Q: The target is a probable 3-hydroxyisobutyrate dehydrogenase from Actinomycetes, or possibly one domain of it.

Target sequence: MTGTGKSASDVVIVGAARTPFGKLLGAMGASITHCGPAGTGQAVKACNNMILAVHQIVLSEALVLGERLGLDPQAFFDVVSNATGNSWALSVNAPIPGLVKGSPANRDFEPGFAATLMLEDLGLAMEAAEQTDTDTVLGRIAANQYAKFVEGGNGGKGFSAIIDQVRHS

Starting minibinder, 70 residues: GLGLTDEEIESILDELRRTRDASSGADRAVFARATTAFEVLAADDTPARRARYRALKDDLERRGYAFNFP

Backbone model:
Amino acid sequence: MTGTGKSASDVVIVGAARTPFGKLLGAMGASITHCGPAGTGQAVKACNNMILAVHQIVLSEALVLGERLGLDPQAFFDVVSNATGNSWALSVNAPIPGLVKGSPANRDFEPGFAATLMLEDLGLAMEAAEQTDTDTVLGRIAANQYAKFVEGGNGGKGFSAIIDQVRHS
Amino acid sequence: GLGLTDEEIESILDELRRTRDASSGADRAVFARATTAFEVLAADDTPARRARYRALKDDLERRGYAFNFP
Repeated sequence: MTGTGKSASDVVIVGAARTPFGKLLGAMGASITHCGPAGTGQAVKACNNMILAVHQIVLSEALVLGERLGLDPQAFFDVVSNATGNSWALSVNAPIPGLVKGSPANRDFEPGFAATLMLEDLGLAMEAAEQTDTDTVLGRIAANQYAKFVEGGNGGKGFSAIIDQVRHS
Repeated sequence: GLGLTDEEIESILDELRRTRDASSGADRAVFARATTAFEVLAADDTPARRARYRALKDDLERRGYAFNFP
């Protein structure tokens, strides 16, 4: 299956399952953006990963809440992945086995992107926030939650495994 | 392997080449090297080839570029 980028058939695929490595590409394919002078690419990455960490944690909380309210995780996925609560964390990286083919949850959270690496990126974001006097309340909470998770011996798991901390807290 | 499909590999190569061709000076040279390094890595995944590609990508990130792929 050798595609050219932007073939018409490739453009129409929405919500398809992805390989663990390929789930970073999204449905639109690879992109490179010049963000500005030196350091701006690294800044965008830190900001993106802070957003992703918060998304993953709040999704985990919502999934656990839904379970305790008696919601079927598949029903949760079917509704929310097509609604305003959707995110990459749900549609590509869902932390419950069986919801998204290819997600780390299906392989005992064998990483693509390990929790210890998310913690490192959150540390860089928190340092930048302090240096710029930016009050990143949710970013700090996410950093603290991932620090706890890694201290508990889970740093080698994929970062979506944070749901286990939510379940057993 | 990298765990990428042929389509994903081609999408990455197309974007590296497009960005190389849109770039000039030192940036263009680094993108040319990164494109070659990725081609070689995609053909046969070794730790040395991963390290070479990563170093070039890190250099581009330091130069202000952001990537949506590893």

Where is the site?

A: It centers on the target's I32–H34 strand, flanked by loops bearing L25, A30, S31 and C35, and a helix bearing V44 and K45. The binder lays its short C-terminal strand alongside the target's, while its first helix rests against L25 and A30–I32. All structures and binding effects here are model predictions, untested by experiment.

Q: What does D6E, in the binder's first helix, do?

A: It is predicted to be harmless. Neither acid keeps in contact with the target, and the charge is unchanged. Binder E8 picks up a contact with target G22, without evident benefit, so the starting design remains the incumbent.

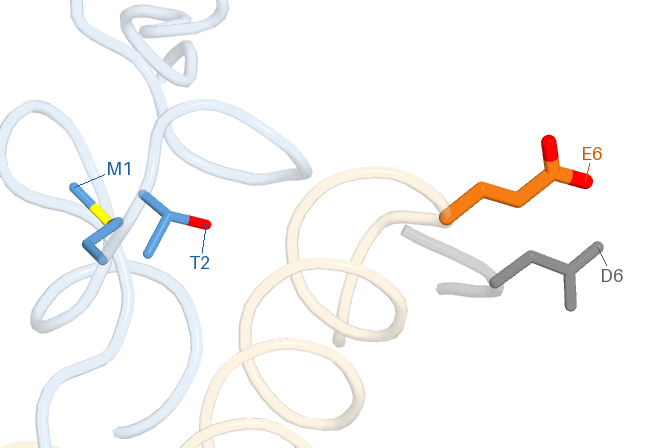
Close-up of D6E near target M1 and T2, with the old side chain gray, the new one orange and target residues blue. Only one of the repeated predictions is pictured each time, with dashes for its possible hydrogen bonds; the description keeps to bonds found in a majority of the models.

Q: And N68F, in the loop after the binder's strand?

A: Predicted affinity decreases, and the substitution is dropped. N68 hydrogen-bonds to the backbone of target G29 and to both backbone and side chain of S31. A phenyl ring cannot replace an amide's hydrogen bonds, which may explain the result, but the mutant's placement is too uncertain to read its contacts.

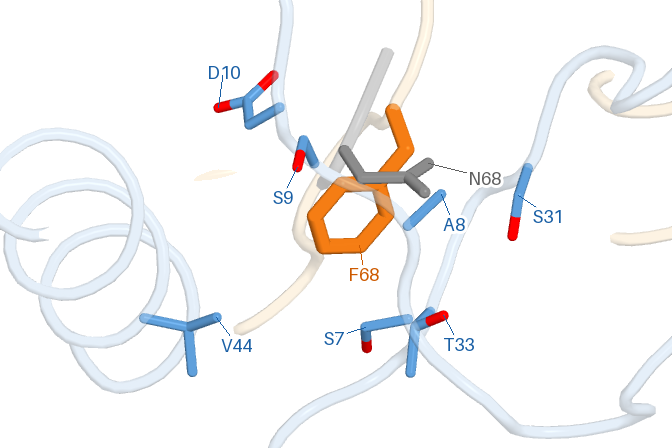
N68F with target S7–D10, S31, T33 and V44.

Q: How does A66F, in the binder's strand, fare?

A: This mutant is predicted to bind far more tightly and becomes the incumbent. Alanine shares a backbone hydrogen bond with target T33 and touches V44. Phenylalanine keeps both and extends to K45 and N48. The ring probably fills space against the target helix that a methyl group leaves empty, and even lysine offers a nonpolar stem to lean on.

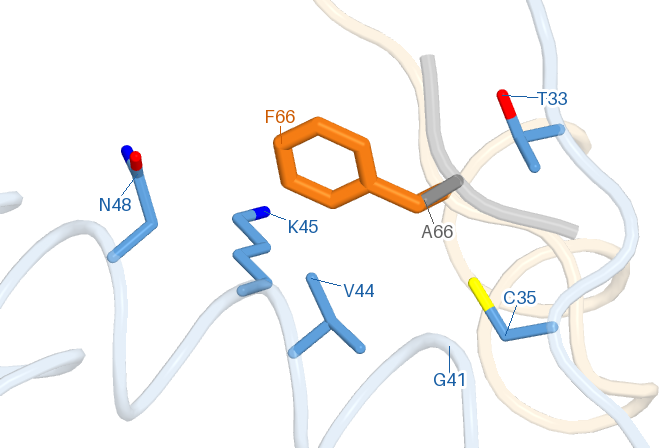
A66F among target T33, C35, G41, V44, K45 and N48.

Q: What about E10R, in the first helix?

A: Predicted affinity is essentially unchanged, so E10 stays. Neither side chain engages the target, which presumably explains why reversing the charge matters so little.

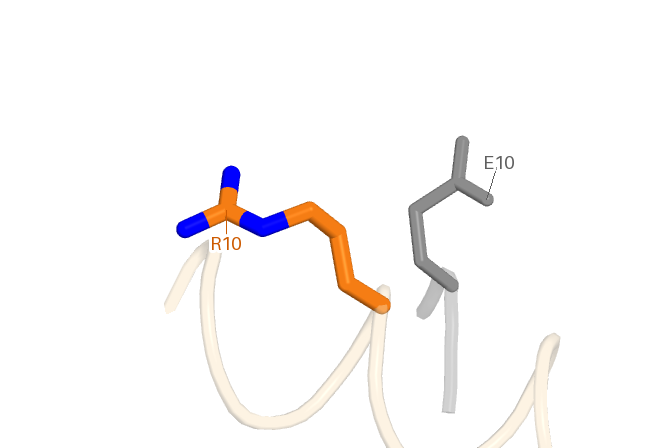
E10R, with no target residue close enough to draw.

Q: And E8K, in the same helix?

A: It is predicted to be harmless, and the incumbent stands. E8 only grazes target L25, whereas lysine hydrogen-bonds to the backbone of target M28. A bond made by a flexible side chain may barely repay the cost of displacing water and holding that chain still.

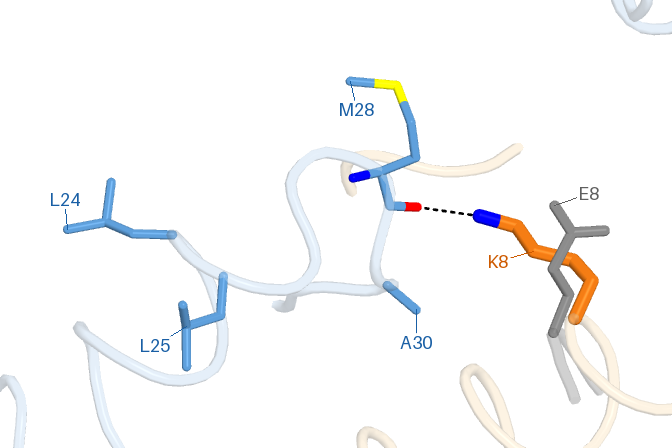
E8K beside target L24, L25, M28 and A30.

Q: What happens with P70Q, at the binder's C-terminus?

A: The substitution is predicted to be helpful and joins A66F. In the incumbent, proline has no lasting hold on the target, while glutamine lies against target F113. Its longer side chain and freer backbone plausibly let the tail reach that aromatic surface.

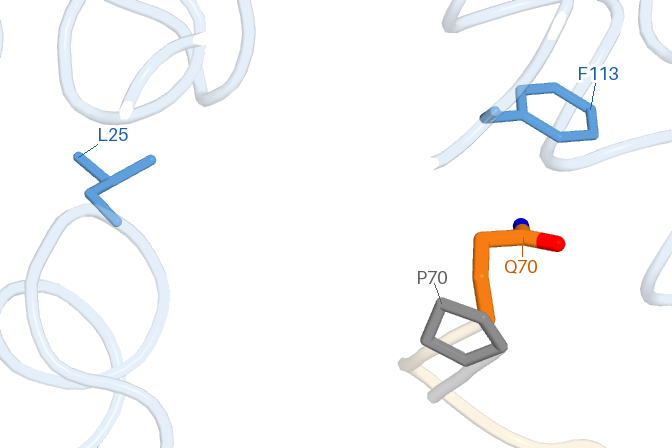
P70Q with target L25 and F113.

Q: How about E15W, in the first helix?

A: The mutant is a poorer predicted binder, so E15 is retained. Both residues lie across target A30, S31 and I32, but glutamate hydrogen-bonds to the backbone of I32 and tryptophan to that of A30. Binder S11 also loses its own bond to A30. A carboxylate can accept a bond from a backbone NH, whereas the indole NH donates one, so the site may need an acceptor here.

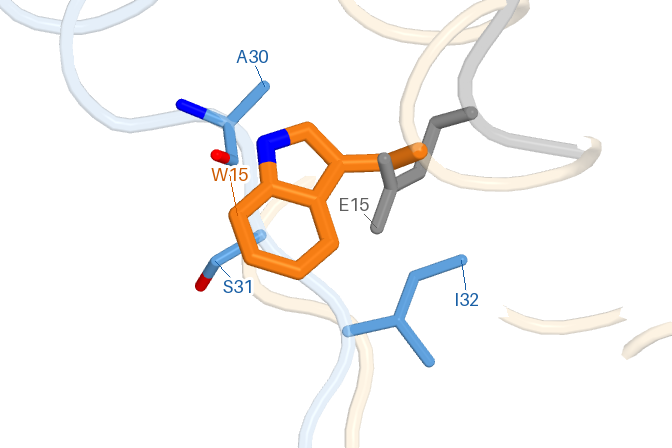
E15W against target A30, S31 and I32.

Q: What does F69W do in the binder's tail?

A: Predicted affinity increases, making this the new incumbent. Tryptophan touches target A30 and I32 just as phenylalanine does, and neighboring binder Q70 gains a hydrogen bond to target N49. The larger ring may cover the hydrophobic patch more fully, or settle the tail so that Q70 can reach its partner.

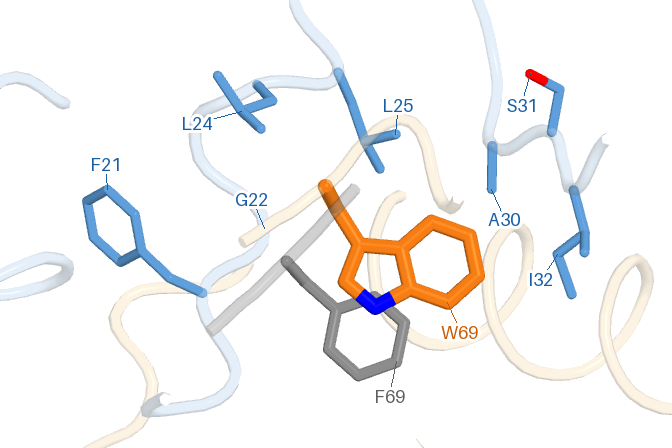
F69W with target F21, G22, L24, L25 and A30–I32.

Q: And G3V, in the binder's N-terminal loop?

A: Predicted binding holds level, and G3 stays. Glycine makes no consistent contact, and valine merely brushes target R107 and P111, probably burying too little surface to matter.

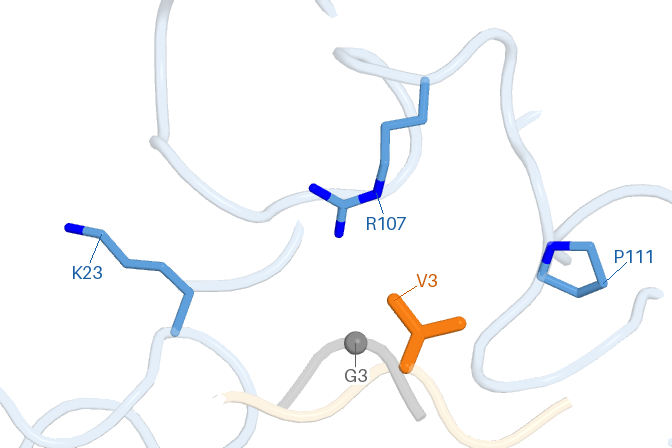
G3V near target K23, R107 and P111.

Q: What does N68F do in the present incumbent?

A: It is predicted to be very harmful and is again rejected. Phenylalanine keeps the backbone-to-backbone bond with target S31 and rests against M28 and S31. However, the asparagine side chain's bonds to G29 and S31 disappear, along with the A30 contact. Nonpolar contact seems a poor exchange for satisfying this loop's polar groups.

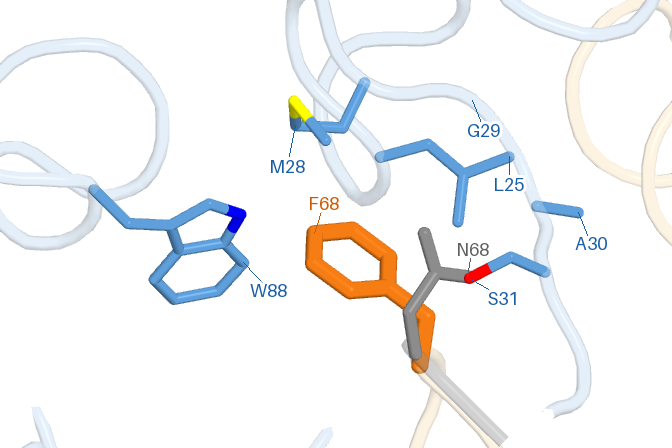
N68F with target L25, M28–S31 and W88.

Q: How does G64A fare, just before the binder's strand?

A: The mutant is predicted to bind far more weakly, so glycine stays. G64 shares a backbone hydrogen bond with target C35. With alanine, no reliable bound arrangement emerges, leaving the cause uncertain. A methyl group may crowd this close approach, or the turn may need backbone angles that favor glycine.

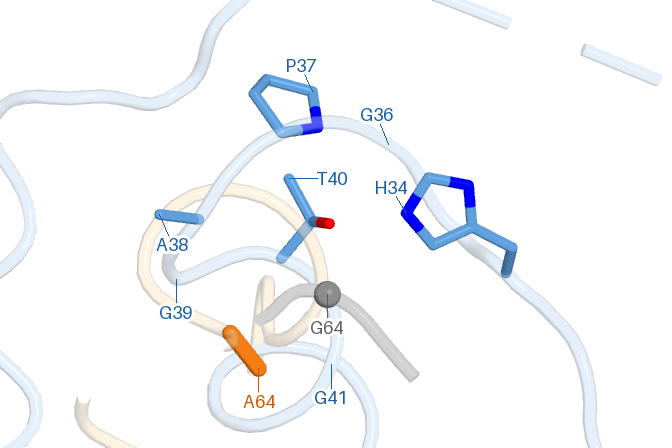
G64A laid onto the earlier design's pose, with target H34 and G36–G41.

Q: What about E15L, in the first helix?

A: Predicted affinity decreases, and the incumbent stands. Leucine still covers target A30–I32 but cannot hydrogen-bond to the I32 backbone. The binder shifts, its S11 losing the bond to target A30 and its L16 leaving I32, and a new salt bridge from binder D58 to target K45 does not compensate. Tryptophan and leucine both forfeit the I32 bond, suggesting that it helps position the helix.

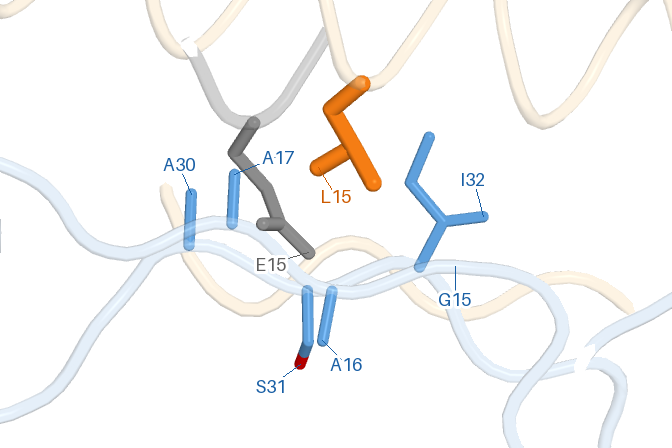
E15L with target G15–A17 and A30–I32.

Q: And E8Y, in that helix?

A: It is predicted to be harmless and is not carried forward. Glutamate rests on target L25 in this incumbent, while tyrosine only skims A30. With acidic, basic and aromatic residues faring alike, position 8 looks permissive.

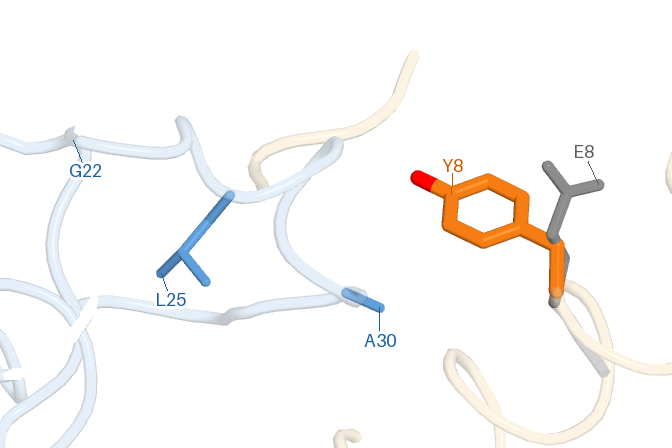
E8Y near target G22, L25 and A30.

Q: What does R18L do, farther along the helix?

A: The mutant is predicted to bind about as tightly, so R18 stays. Arginine has only a glancing contact with target I32 and leucine has none that persists, so there is apparently little to lose.

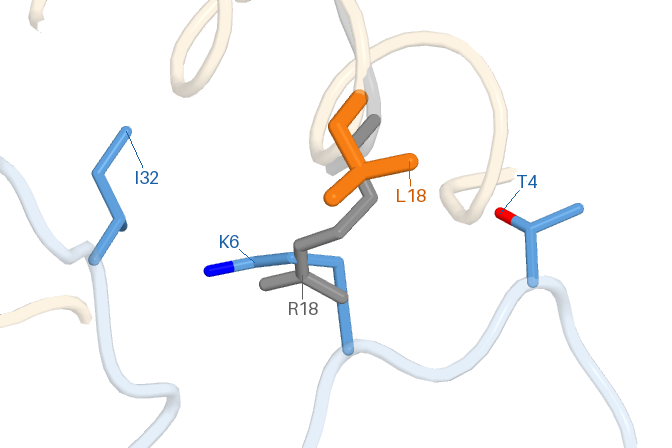
R18L with target T4, K6 and I32.

Q: How about N68K, in the tail?

A: This is a poorer predicted binder, and N68 remains. Lysine hydrogen-bonds to the backbone of target L25 and G29 and keeps the main-chain pairing with S31. Like phenylalanine, though, it loses the A30 contact and asparagine's side-chain bonds to S31. Polarity alone seems insufficient: the short amide both donates and accepts hydrogen bonds, while lysine's amine only donates.

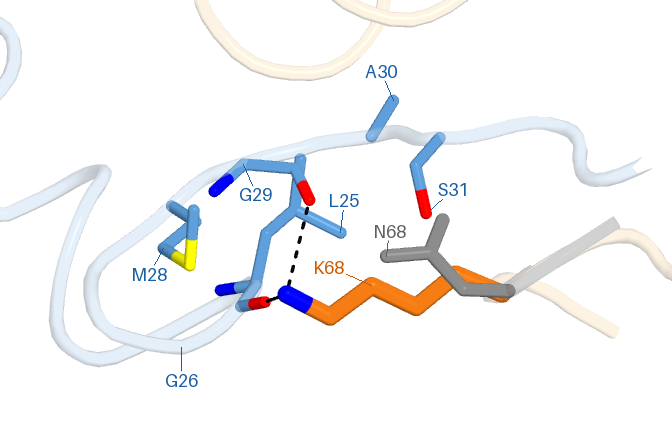
N68K among target L25, G26 and M28–S31.

Q: What happens with L41E, in the binder's second helix?

A: Predicted affinity stays about the same, and the substitution is set aside. Neither residue holds a contact with the target. Elsewhere, binder R54 forms a salt bridge with target E120, with no apparent net gain.

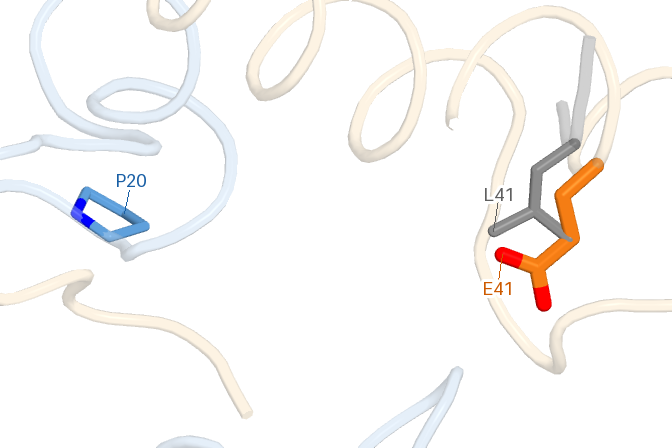
L41E with target P20.

Q: And S11L, in the first helix?

A: It is predicted to be harmless, leaving the incumbent in place. Serine's hydrogen bond to the backbone of target A30 gives way to leucine's contact with target L25, perhaps an even trade. This also hints that losing the S11 bond is not the whole problem in the position 15 mutants.

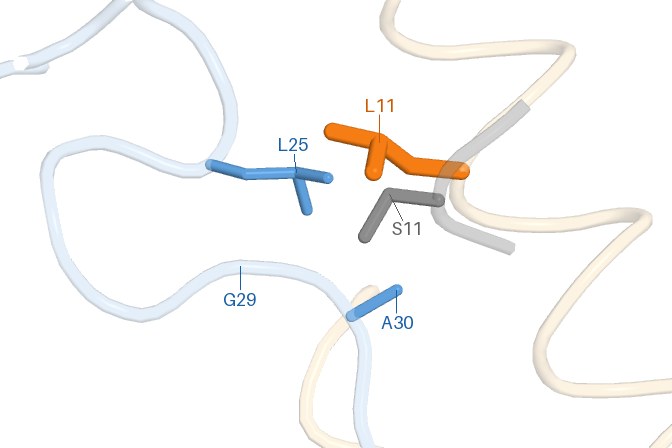
S11L beside target L25, G29 and A30.

Q: What about G1M+T5D+E61T, spanning the N-terminal loop and third helix?

A: The mutant is predicted to bind more tightly, and all three substitutions are kept. Position 1 stays free of the target. D5 forms a salt bridge with target K23, where threonine had no stable partner. T61 gives up glutamate's contact and salt bridge with target K45, settling against G41 and Q42 instead. Binder K57 no longer sits near the like-charged K45, while binder R63 loses a backbone hydrogen bond to target H34. Better charge matching and a closer helix fit are both plausible, but no substitution can be credited individually.

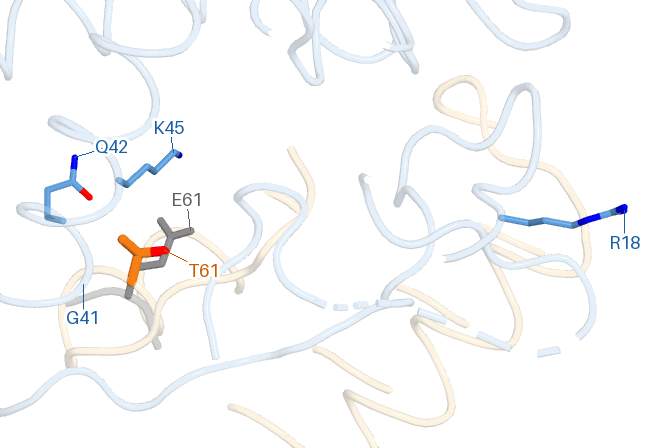
E61T with target R18, G41, Q42 and K45.

Q: Which design is best overall?

A: The one carrying G1M+T5D+E61T+A66F+F69W+P70Q. It is a far better predicted binder than the start, and its interface is modelled with confidence.

Final sequence: MLGLDDEEIESILDELRRTRDASSGADRAVFARATTAFEVLAADDTPARRARYRALKDDLTRRGYFFNWQ

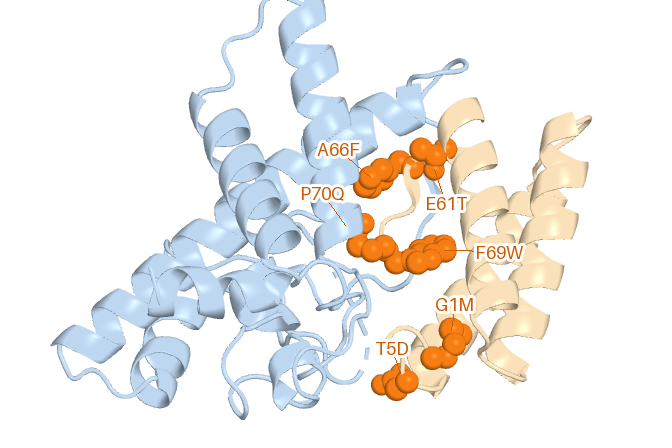
The final complex, with the target pale blue, the binder pale orange and side chains that differ from the start as orange spheres.

Q: What does this target want from a binder?

A: The predictions favor backbone pairing with target S31, T33 and C35, through binder positions 68, 66 and 64, with large nonpolar side chains alongside. Phenylalanine at 66, against target V44, K45 and N48, gives the largest predicted gain. Tryptophan is favored at 69, over target L25, A30 and I32, and glutamine at 70, reaching target F113 and N49. Binder L16, T19, F31, Y65 and F67 also gather around target I32, though their contributions are untested.

The predictions also favor keeping glycine at 64, asparagine at 68 and glutamate at 15. The changes to avoid are adding a side chain at the glycine and replacing those polar residues with ones that cannot reproduce their hydrogen bonds to target S31 and I32.

At the edges, binder D5 and E7 pair with target K23, and binder D58 with target K45, although D5 is supported only together with M1 and T61. Binder positions 3, 6, 8, 10, 11, 18 and 41 tolerate the substitutions tried without predicted gain, so an extra peripheral contact is not by itself a reason to expect tighter binding.